Mutational analysis of a nanobody designed against ribosomal protein bL25

The target was large ribosomal subunit protein bL25, with the sequence: MSEYTFNAELRSDMGKGASRRLRREADQIPAIVYGGKEEPKSISLNHNQIINMLDEEAVYSSIIKLDIAGKVEEVVIKDIQRHAYKPKVLHMDLKRIVRGEIMNANVALHFINEKSAPGVKAGGIVSHQVTSVEVACRPRNLPEYIEVDLGALEIGETIHLSDLKLPEGVELTALQGEEHDLSVANIVRPSGPSEDEEAEAEAEAADEAAAEVPASEQKGDDEAGEDKE

The starting nanobody, numbered sequentially rather than by an antibody scheme, was: QVQLVETGGGLVQPGGSLKLSCAASGSISSLNMVGWYRQAPGKQRELVATMEDDEPTDSEDSVKGRFTISRDNAKNTVYLQMNSLKPEDTAVYYCNAIRLGDDANAYWGQGTQVTVSS

Computed backbone of the complex, before any changes:
Amino acid sequence: MSEYTFNAELRSDMGKGASRRLRREADQIPAIVYGGKEEPKSISLNHNQIINMLDEEAVYSSIIKLDIAGKVEEVVIKDIQRHAYKPKVLHMDLKRIVRGEIMNANVALHFINEKSAPGVKAGGIVSHQVTSVEVACRPRNLPEYIEVDLGALEIGETIHLSDLKLPEGVELTALQGEEHDLSVANIVRPSGPSEDEEAEAEAEAADEAAAEVPASEQKGDDEAGEDKE
Amino acid sequence: QVQLVETGGGLVQPGGSLKLSCAASGSISSLNMVGWYRQAPGKQRELVATMEDDEPTDSEDSVKGRFTISRDNAKNTVYLQMNSLKPEDTAVYYCNAIRLGDDANAYWGQGTQVTVSS
Repeated sequence: MSEYTFNAELRSDMGKGASRRLRREADQIPAIVYGGKEEPKSISLNHNQIINMLDEEAVYSSIIKLDIAGKVEEVVIKDIQRHAYKPKVLHMDLKRIVRGEIMNANVALHFINEKSAPGVKAGGIVSHQVTSVEVACRPRNLPEYIEVDLGALEIGETIHLSDLKLPEGVELTALQGEEHDLSVANIVRPSGPSEDEEAEAEAEAADEAAAEVPASEQKGDDEAGEDKE
Repeated sequence: QVQLVETGGGLVQPGGSLKLSCAASGSISSLNMVGWYRQAPGKQRELVATMEDDEPTDSEDSVKGRFTISRDNAKNTVYLQMNSLKPEDTAVYYCNAIRLGDDANAYWGQGTQVTVSS
């Protein structure tokens, strides 16, 4: 029952200079609405009005009522760009949804029962490799989050994408073939020099790749030009 | 600045084919979504076909199976292959592209006329 409404105005002044003035002088967020059968629209959002909603985890997995000068559209946040060191949003990409059709969205993972996990009680450290996943579902089936129960996990064990318990009508877009069954979380022993370098290197490589792409890790940036490091 | 220029329009008989081209002045690999729209006289501009990255995404129901959108990033060009043309396909066809991010720009071409007439 999280209902979010964004109020927006159409932009008539475009480009980098216009976007900078919009942010600085009017405290607005430039955004684009795209997808579906309607033409793309360049819009502006009031920063103060929506910043508190953008701090809520649920907004990123919710269908938003976007009011553009009295006309309401249903959208999801596909991307948000934030300033590196100010509490400012630089830009938002909003994608239209169509009721009755399959949509894609990023949904947060909530890890539960970590402290009760046998691996943690034995002195292991939980490593979260993935904190959100892209799902495909109809809009009415879109979950706010997906719970990941670590309560039976022991040292050396790993939960993969294929192990996640998904609500009805929800599928993971990443499970196309086994080479895409990424590790979600595991429990490792914090002993001195690590001896199982190959397994650790694979987990470490995944973490380092994620660190290189802070803006949009789930899709557009994950190795479109895959040889470039 | 990206500029889009459509070519390939013209007069064609019903049942014929045309291939529209949309040349971009900048690299289209940086354009997140590309598409074709059309406007018949006295009507609002409507979607024909769109492509997100390299995957076709949406198309107007009456053109499904007849029109195919594609892109060639090496030639900086977007295409619309139109087969089995009908008189109701007569319109000005516009190329559109979107670059997502802090510039938030949508780019439109000038349009190319397609006329399907016996």

Every structure and binding outcome described here was predicted computationally, not measured.

The first candidate carried I98→N in CDR3 of the binder, where the isoleucine rested against target residues I32 and P40. Following this mutation, the binder was predicted to hold the target far less tightly. No reliable bound arrangement emerged, so the asparagine's contacts could not be assessed. A polar amide was probably a poor match for these nonpolar neighbours, and the starting sequence remained the working design.

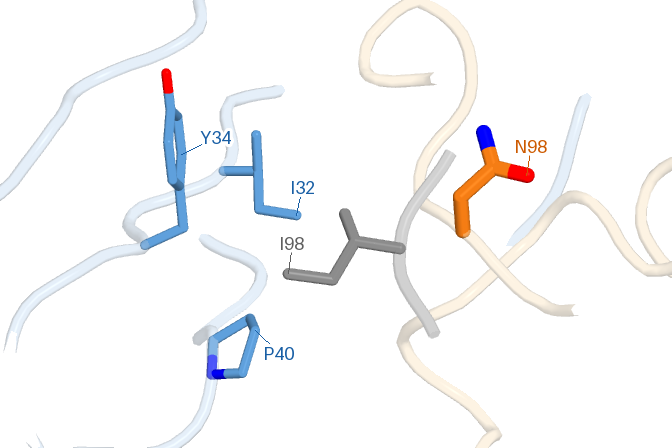
I98→N beside target I32, Y34 and P40, with the old side chain in gray, the new one in orange and target residues in blue. These views use one predicted model apiece and draw its polar contacts as dashes; a bond that most other predictions lack is treated as absent in the text.

D53→E lengthened an acidic CDR2 side chain that had no consistent contact with the target. Once it was introduced, the modelled interaction persisted essentially unaltered, and the mutation was not kept. The glutamate likewise found no partner. A hydrogen bond from binder N105 to the backbone of target G15 disappeared, apparently at little cost.

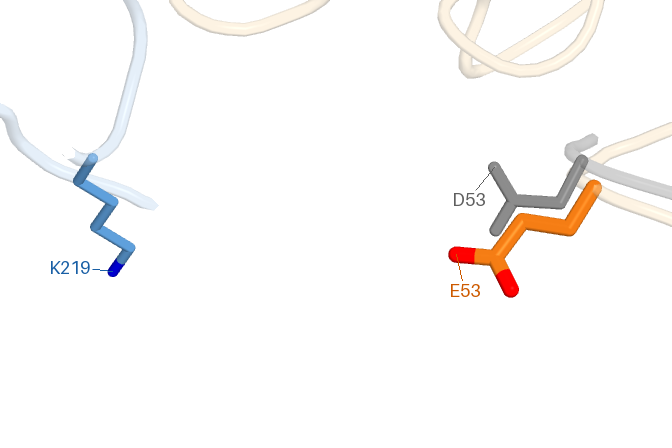
D53→E, shown with target K219.

E52→W replaced the neighbouring CDR2 glutamate, which formed a salt bridge with target K95. The mutation greatly weakened predicted binding and was discarded. The binder could no longer be placed on the target with confidence. Loss of the charge pair was a likely cause, although the bulk of the indole ring may also have contributed.

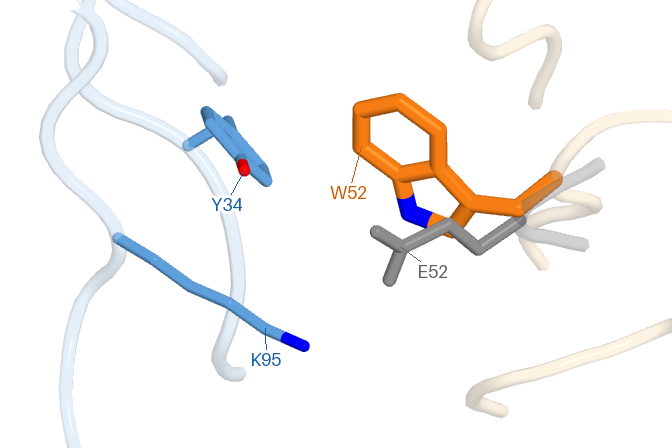
E52→W, shown with target Y34 and K95.

D103→K reversed the charge of a CDR3 residue lying against K16, in a helix of the target. In the model, this appeared to leave the binder worse at binding, so the aspartate stayed. The new lysine made no lasting contact, plausibly because target K16 repelled it. The bond between binder N105 and target G15 was also lost, but the same loss had been tolerated with D53→E.

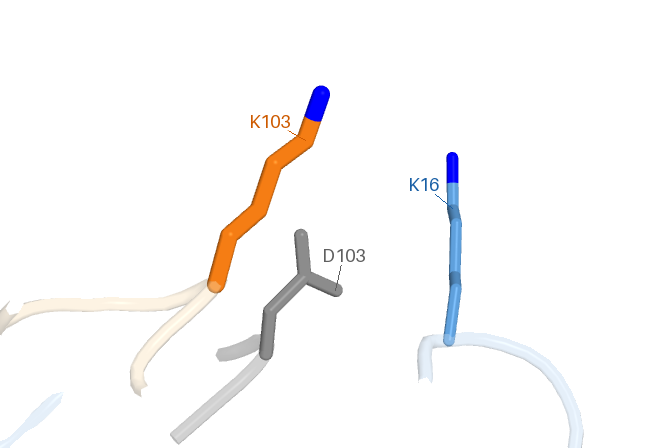
D103→K, shown with target K16.

A104→S added a hydroxyl to a CDR3 alanine that touched target H91 and hydrogen-bonded through its backbone to target S42. Following the mutation, the binder was expected to bind about as tightly as the working design, which was left as it was. The serine sat against target I32 and H91 and formed hydrogen bonds with H91 and D93. Binder D103 gained a bond to the backbone of target K16, and binder A106 reached target P40, while N105 again lost its bond. The new hydrogen bonds may only have repaid the cost of removing water from the polar groups involved.

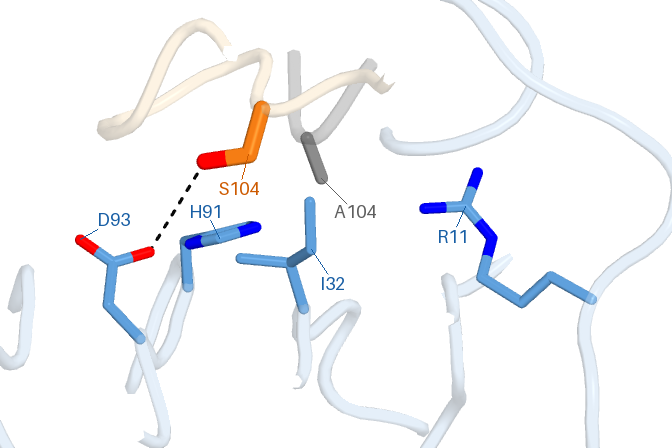
A104→S, shown with target R11, I32, H91 and D93.

D102→L altered a CDR3 aspartate that only grazed target S19, R23, Q81 and H91. Once the leucine was introduced, the computed interaction strengthened. L102 settled against Q81 and L90 on the target's strands, although the N105 hydrogen bond was absent here too. A nonpolar side chain probably made better use of the surface around target L90 than a short, charged one that prefers water. This candidate became the working design.

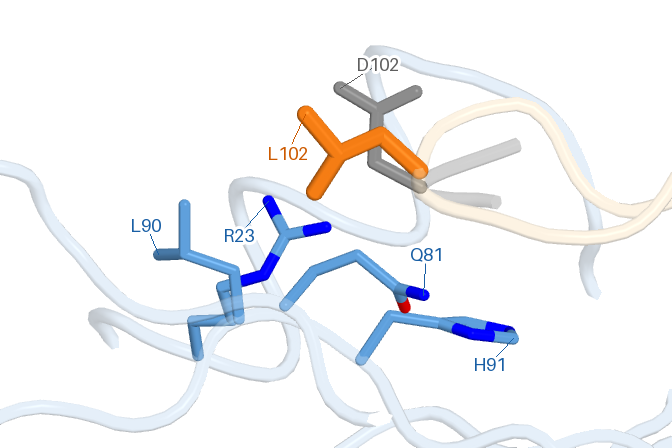
D102→L, shown with target R23, Q81, L90 and H91.

The next candidate combined M33→V + A104→S. In the working design, M33 of CDR1 leaned on target Y34, and A104 on target I32 and H91. The pair left predicted binding about unchanged and was not carried forward. The valine still reached Y34, while the serine lay against target A31 and I32 without its earlier hydrogen bonds. Binder R45 and I98 gained packing against target E39 and Y34, respectively, but binder L102 parted from target L90. These gains and losses may have cancelled out.

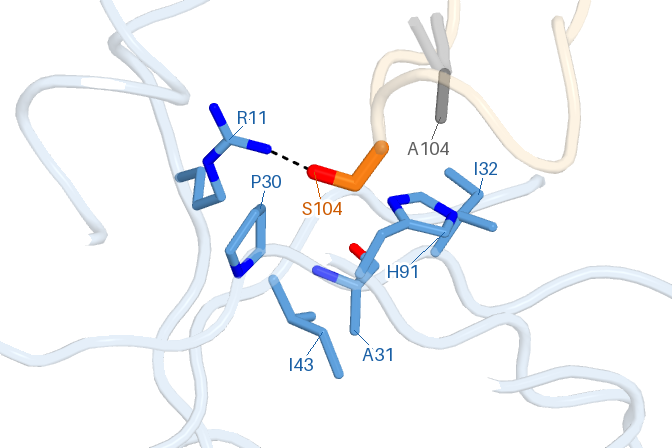
A104→S in the paired candidate, shown with target R11, P30, A31, I32, I43 and H91.

D58→L removed a CDR2 carboxylate that sat close to another negative charge, target E101. In the model, this appeared to make the nanobody a better binder. The leucine rested on G36 in a target loop, and the likely benefit was relief of charge repulsion by a neutral side chain that could still pack there. The working design now carried D58→L + D102→L.

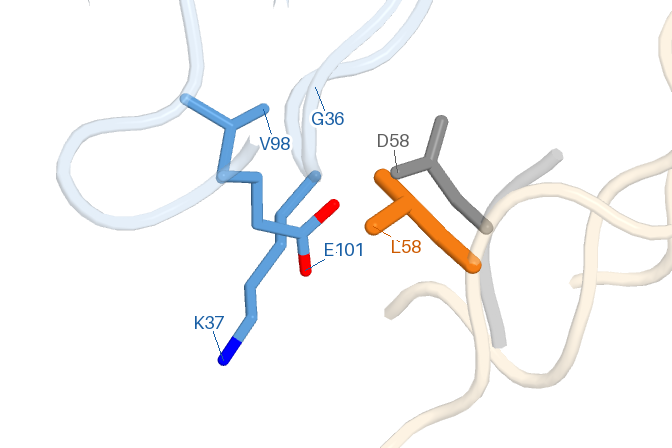
D58→L, shown with target G36, K37, V98 and E101.

G101→I put a branched side chain on a CDR3 glycine whose backbone hydrogen-bonded to target H91 and D93. Following this mutation, the binder was predicted to bind much less tightly, and the glycine was retained. The backbone bonds survived, but the surrounding contacts shifted. Binder L102 lost target L90, binder I98 met target I32, and binder A104 gained contact with target P30 and a backbone bond to R11. These changes did not clearly explain so large a loss, though the loop may have needed glycine's small size or backbone freedom to sit well against the strand.

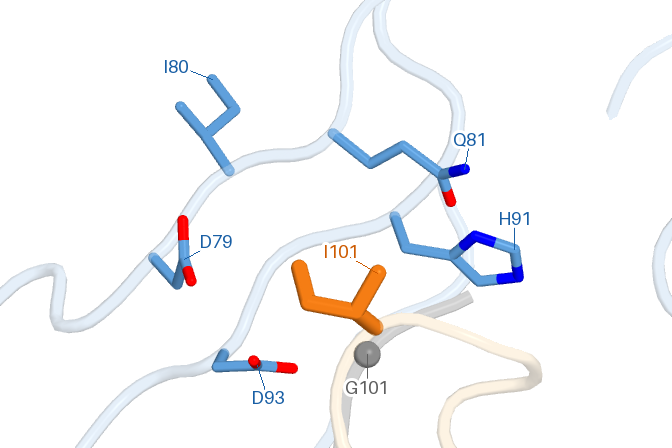
G101→I, shown with target D79, I80, Q81, H91 and D93.

L58→Y + G101→D changed both the leucine resting on target G36 and the glycine bonded to target H91 and D93. Once the pair was introduced, the modelled interaction weakened, and neither mutation was kept. The tyrosine spread across target G36, K37 and E101 and hydrogen-bonded to E101. Binder D101 kept the backbone bond to H91 but lost that to D93, while binder L102 and A104 gained backbone bonds to target H91 and R11, respectively. Placing an acid near target D93 may have outweighed the added contacts, but the two mutations were not tested separately.

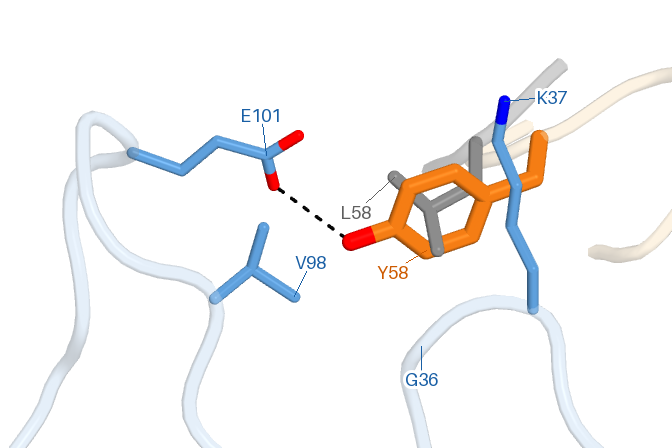
L58→Y, shown with target G36, K37, V98 and E101.

N96→W + D103→S replaced two CDR3 residues that by now only brushed target P40 and K16, respectively. The combination sharply weakened predicted binding and was set aside. The tryptophan lay against P40, whereas the serine had no regular partner. Binder Y37 gained a hydrogen bond to the backbone of target E38, and binder I98 met target I32. Crowding by the tryptophan or loss of the negative charge near K16 could have been responsible, but the contacts did not settle the matter.

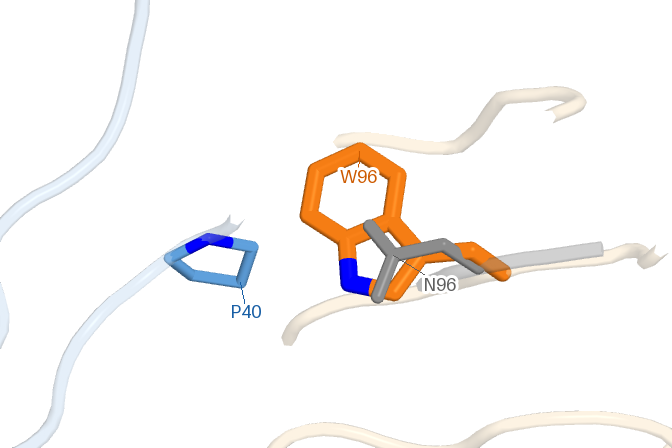
N96→W, shown with target P40.

L100→M + N105→F also lay within CDR3, where the leucine pressed against target Y34 and D93 and the asparagine lightly touched target M14 and I32. In the model, the pair appeared to leave the binder far worse at binding, and the working design stood. The methionine kept the leucine's partners, and the phenylalanine contacted target D13, M14 and S42. Binder L102 and A106 formed new backbone bonds to target R23 and S42, respectively. Nothing in these contacts accounted for the decline, which might have reflected methionine's flexibility or a loop displaced by the aromatic ring.

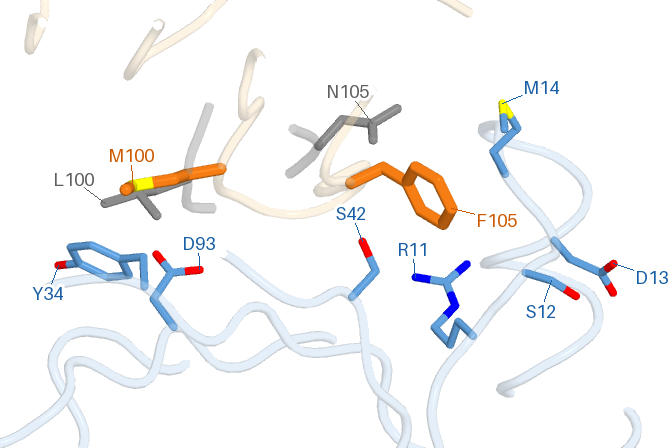
L100→M + N105→F, shown with target R11, S12, D13, M14, Y34, S42 and D93.

N96→D + G101→A changed the asparagine at the edge of target P40 and added a methyl group to the glycine bonded to target H91 and D93. Following these mutations, the binder was expected to bind less tightly, and both were dropped. The aspartate lay against P40, and the alanine kept only the bond to D93. Despite new backbone bonds nearby, binder L102, A104 and A106 lost their respective contacts with target L90, I32 and P40. As with the other replacements of G101, binder A104 bonded to target R11, suggesting a recurring, unfavourable shift of the loop, although N96→D could have shared the blame.

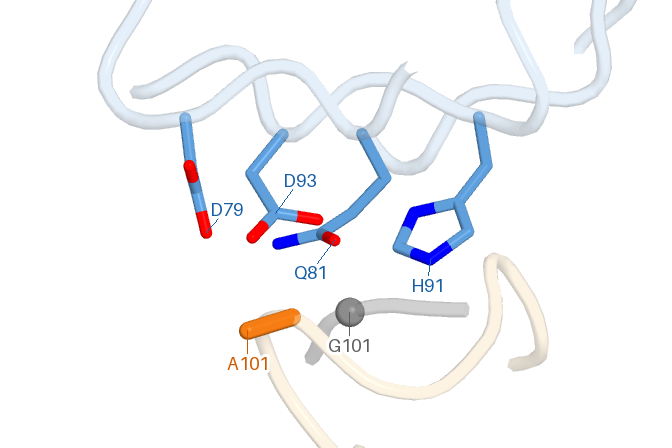
G101→A, shown with target D79, Q81, H91 and D93.

P56→R + I98→V replaced a CDR2 proline with no persistent target contact and shortened the CDR3 isoleucine that rested on target P40. Once both were introduced, the predicted interaction strengthened, and the pair entered the working design. The arginine hydrogen-bonded to the backbone of target I102, despite lying near the positive charge of target K95. The valine touched target Y34 as well as P40 and, unlike the earlier asparagine, kept the position nonpolar. Either the new bond or the adjusted packing could have supplied the gain.

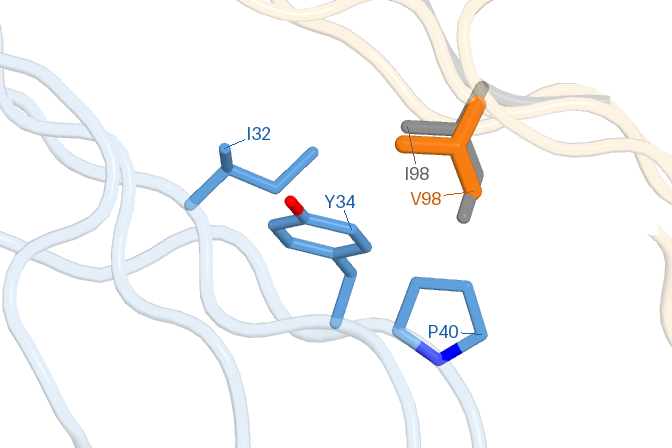
I98→V, shown with target I32, Y34 and P40.

The best design overall thus carried P56→R + D58→L + I98→V + D102→L. It was predicted to bind far better than the starting nanobody, through a confidently modelled interface, and its sequence was: QVQLVETGGGLVQPGGSLKLSCAASGSISSLNMVGWYRQAPGKQRELVATMEDDERTLSEDSVKGRFTISRDNAKNTVYLQMNSLKPEDTAVYYCNAVRLGLDANAYWGQGTQVTVSS

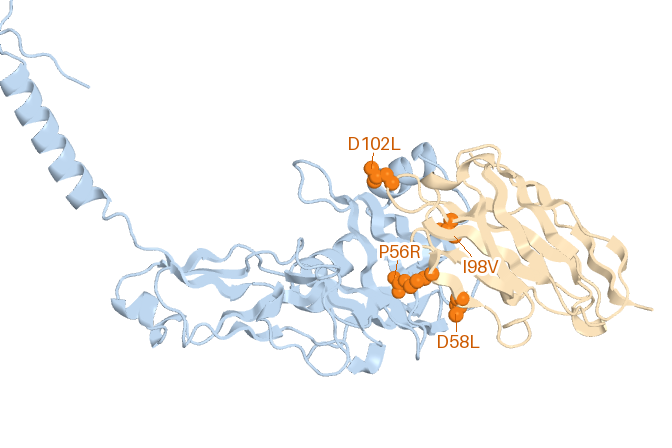
The whole final complex, with the target in pale blue, the binder in pale orange and the side chains that differ from the start as orange spheres.

Taken together, the predictions favoured a binder whose CDR3 presented aliphatic side chains to the target's strands and adjoining loop. Binder V98 covered target Y34 and P40, L100 met Y34 and D93, and L102 met Q81 and L90. Glycine was preferred at binder position 101, where its backbone bonded to target H91 and D93, and either alanine or serine served at 104. In CDR2, the predictions favoured an acid at 52 opposite target K95 and leucine over aspartate at 58 near target E101, while arginine at 56 was supported only in company with V98. Binder M33 on target Y34, and framework residues Y37, R45, L47 and W108 along target K37 to E39, completed the interface, with R45 forming a salt bridge to E39.

The predictions argued against a polar residue at binder position 98, tryptophan at 52, a positive charge at 103 and, most clearly for isoleucine, a side chain at 101. Large aromatic residues at 96 and 105 were also suspect, although each was tried only in a pair. Additional contacts did not reliably improve modelled binding, and the gains traceable to a single mutation both came from replacing a poorly matched aspartate with leucine.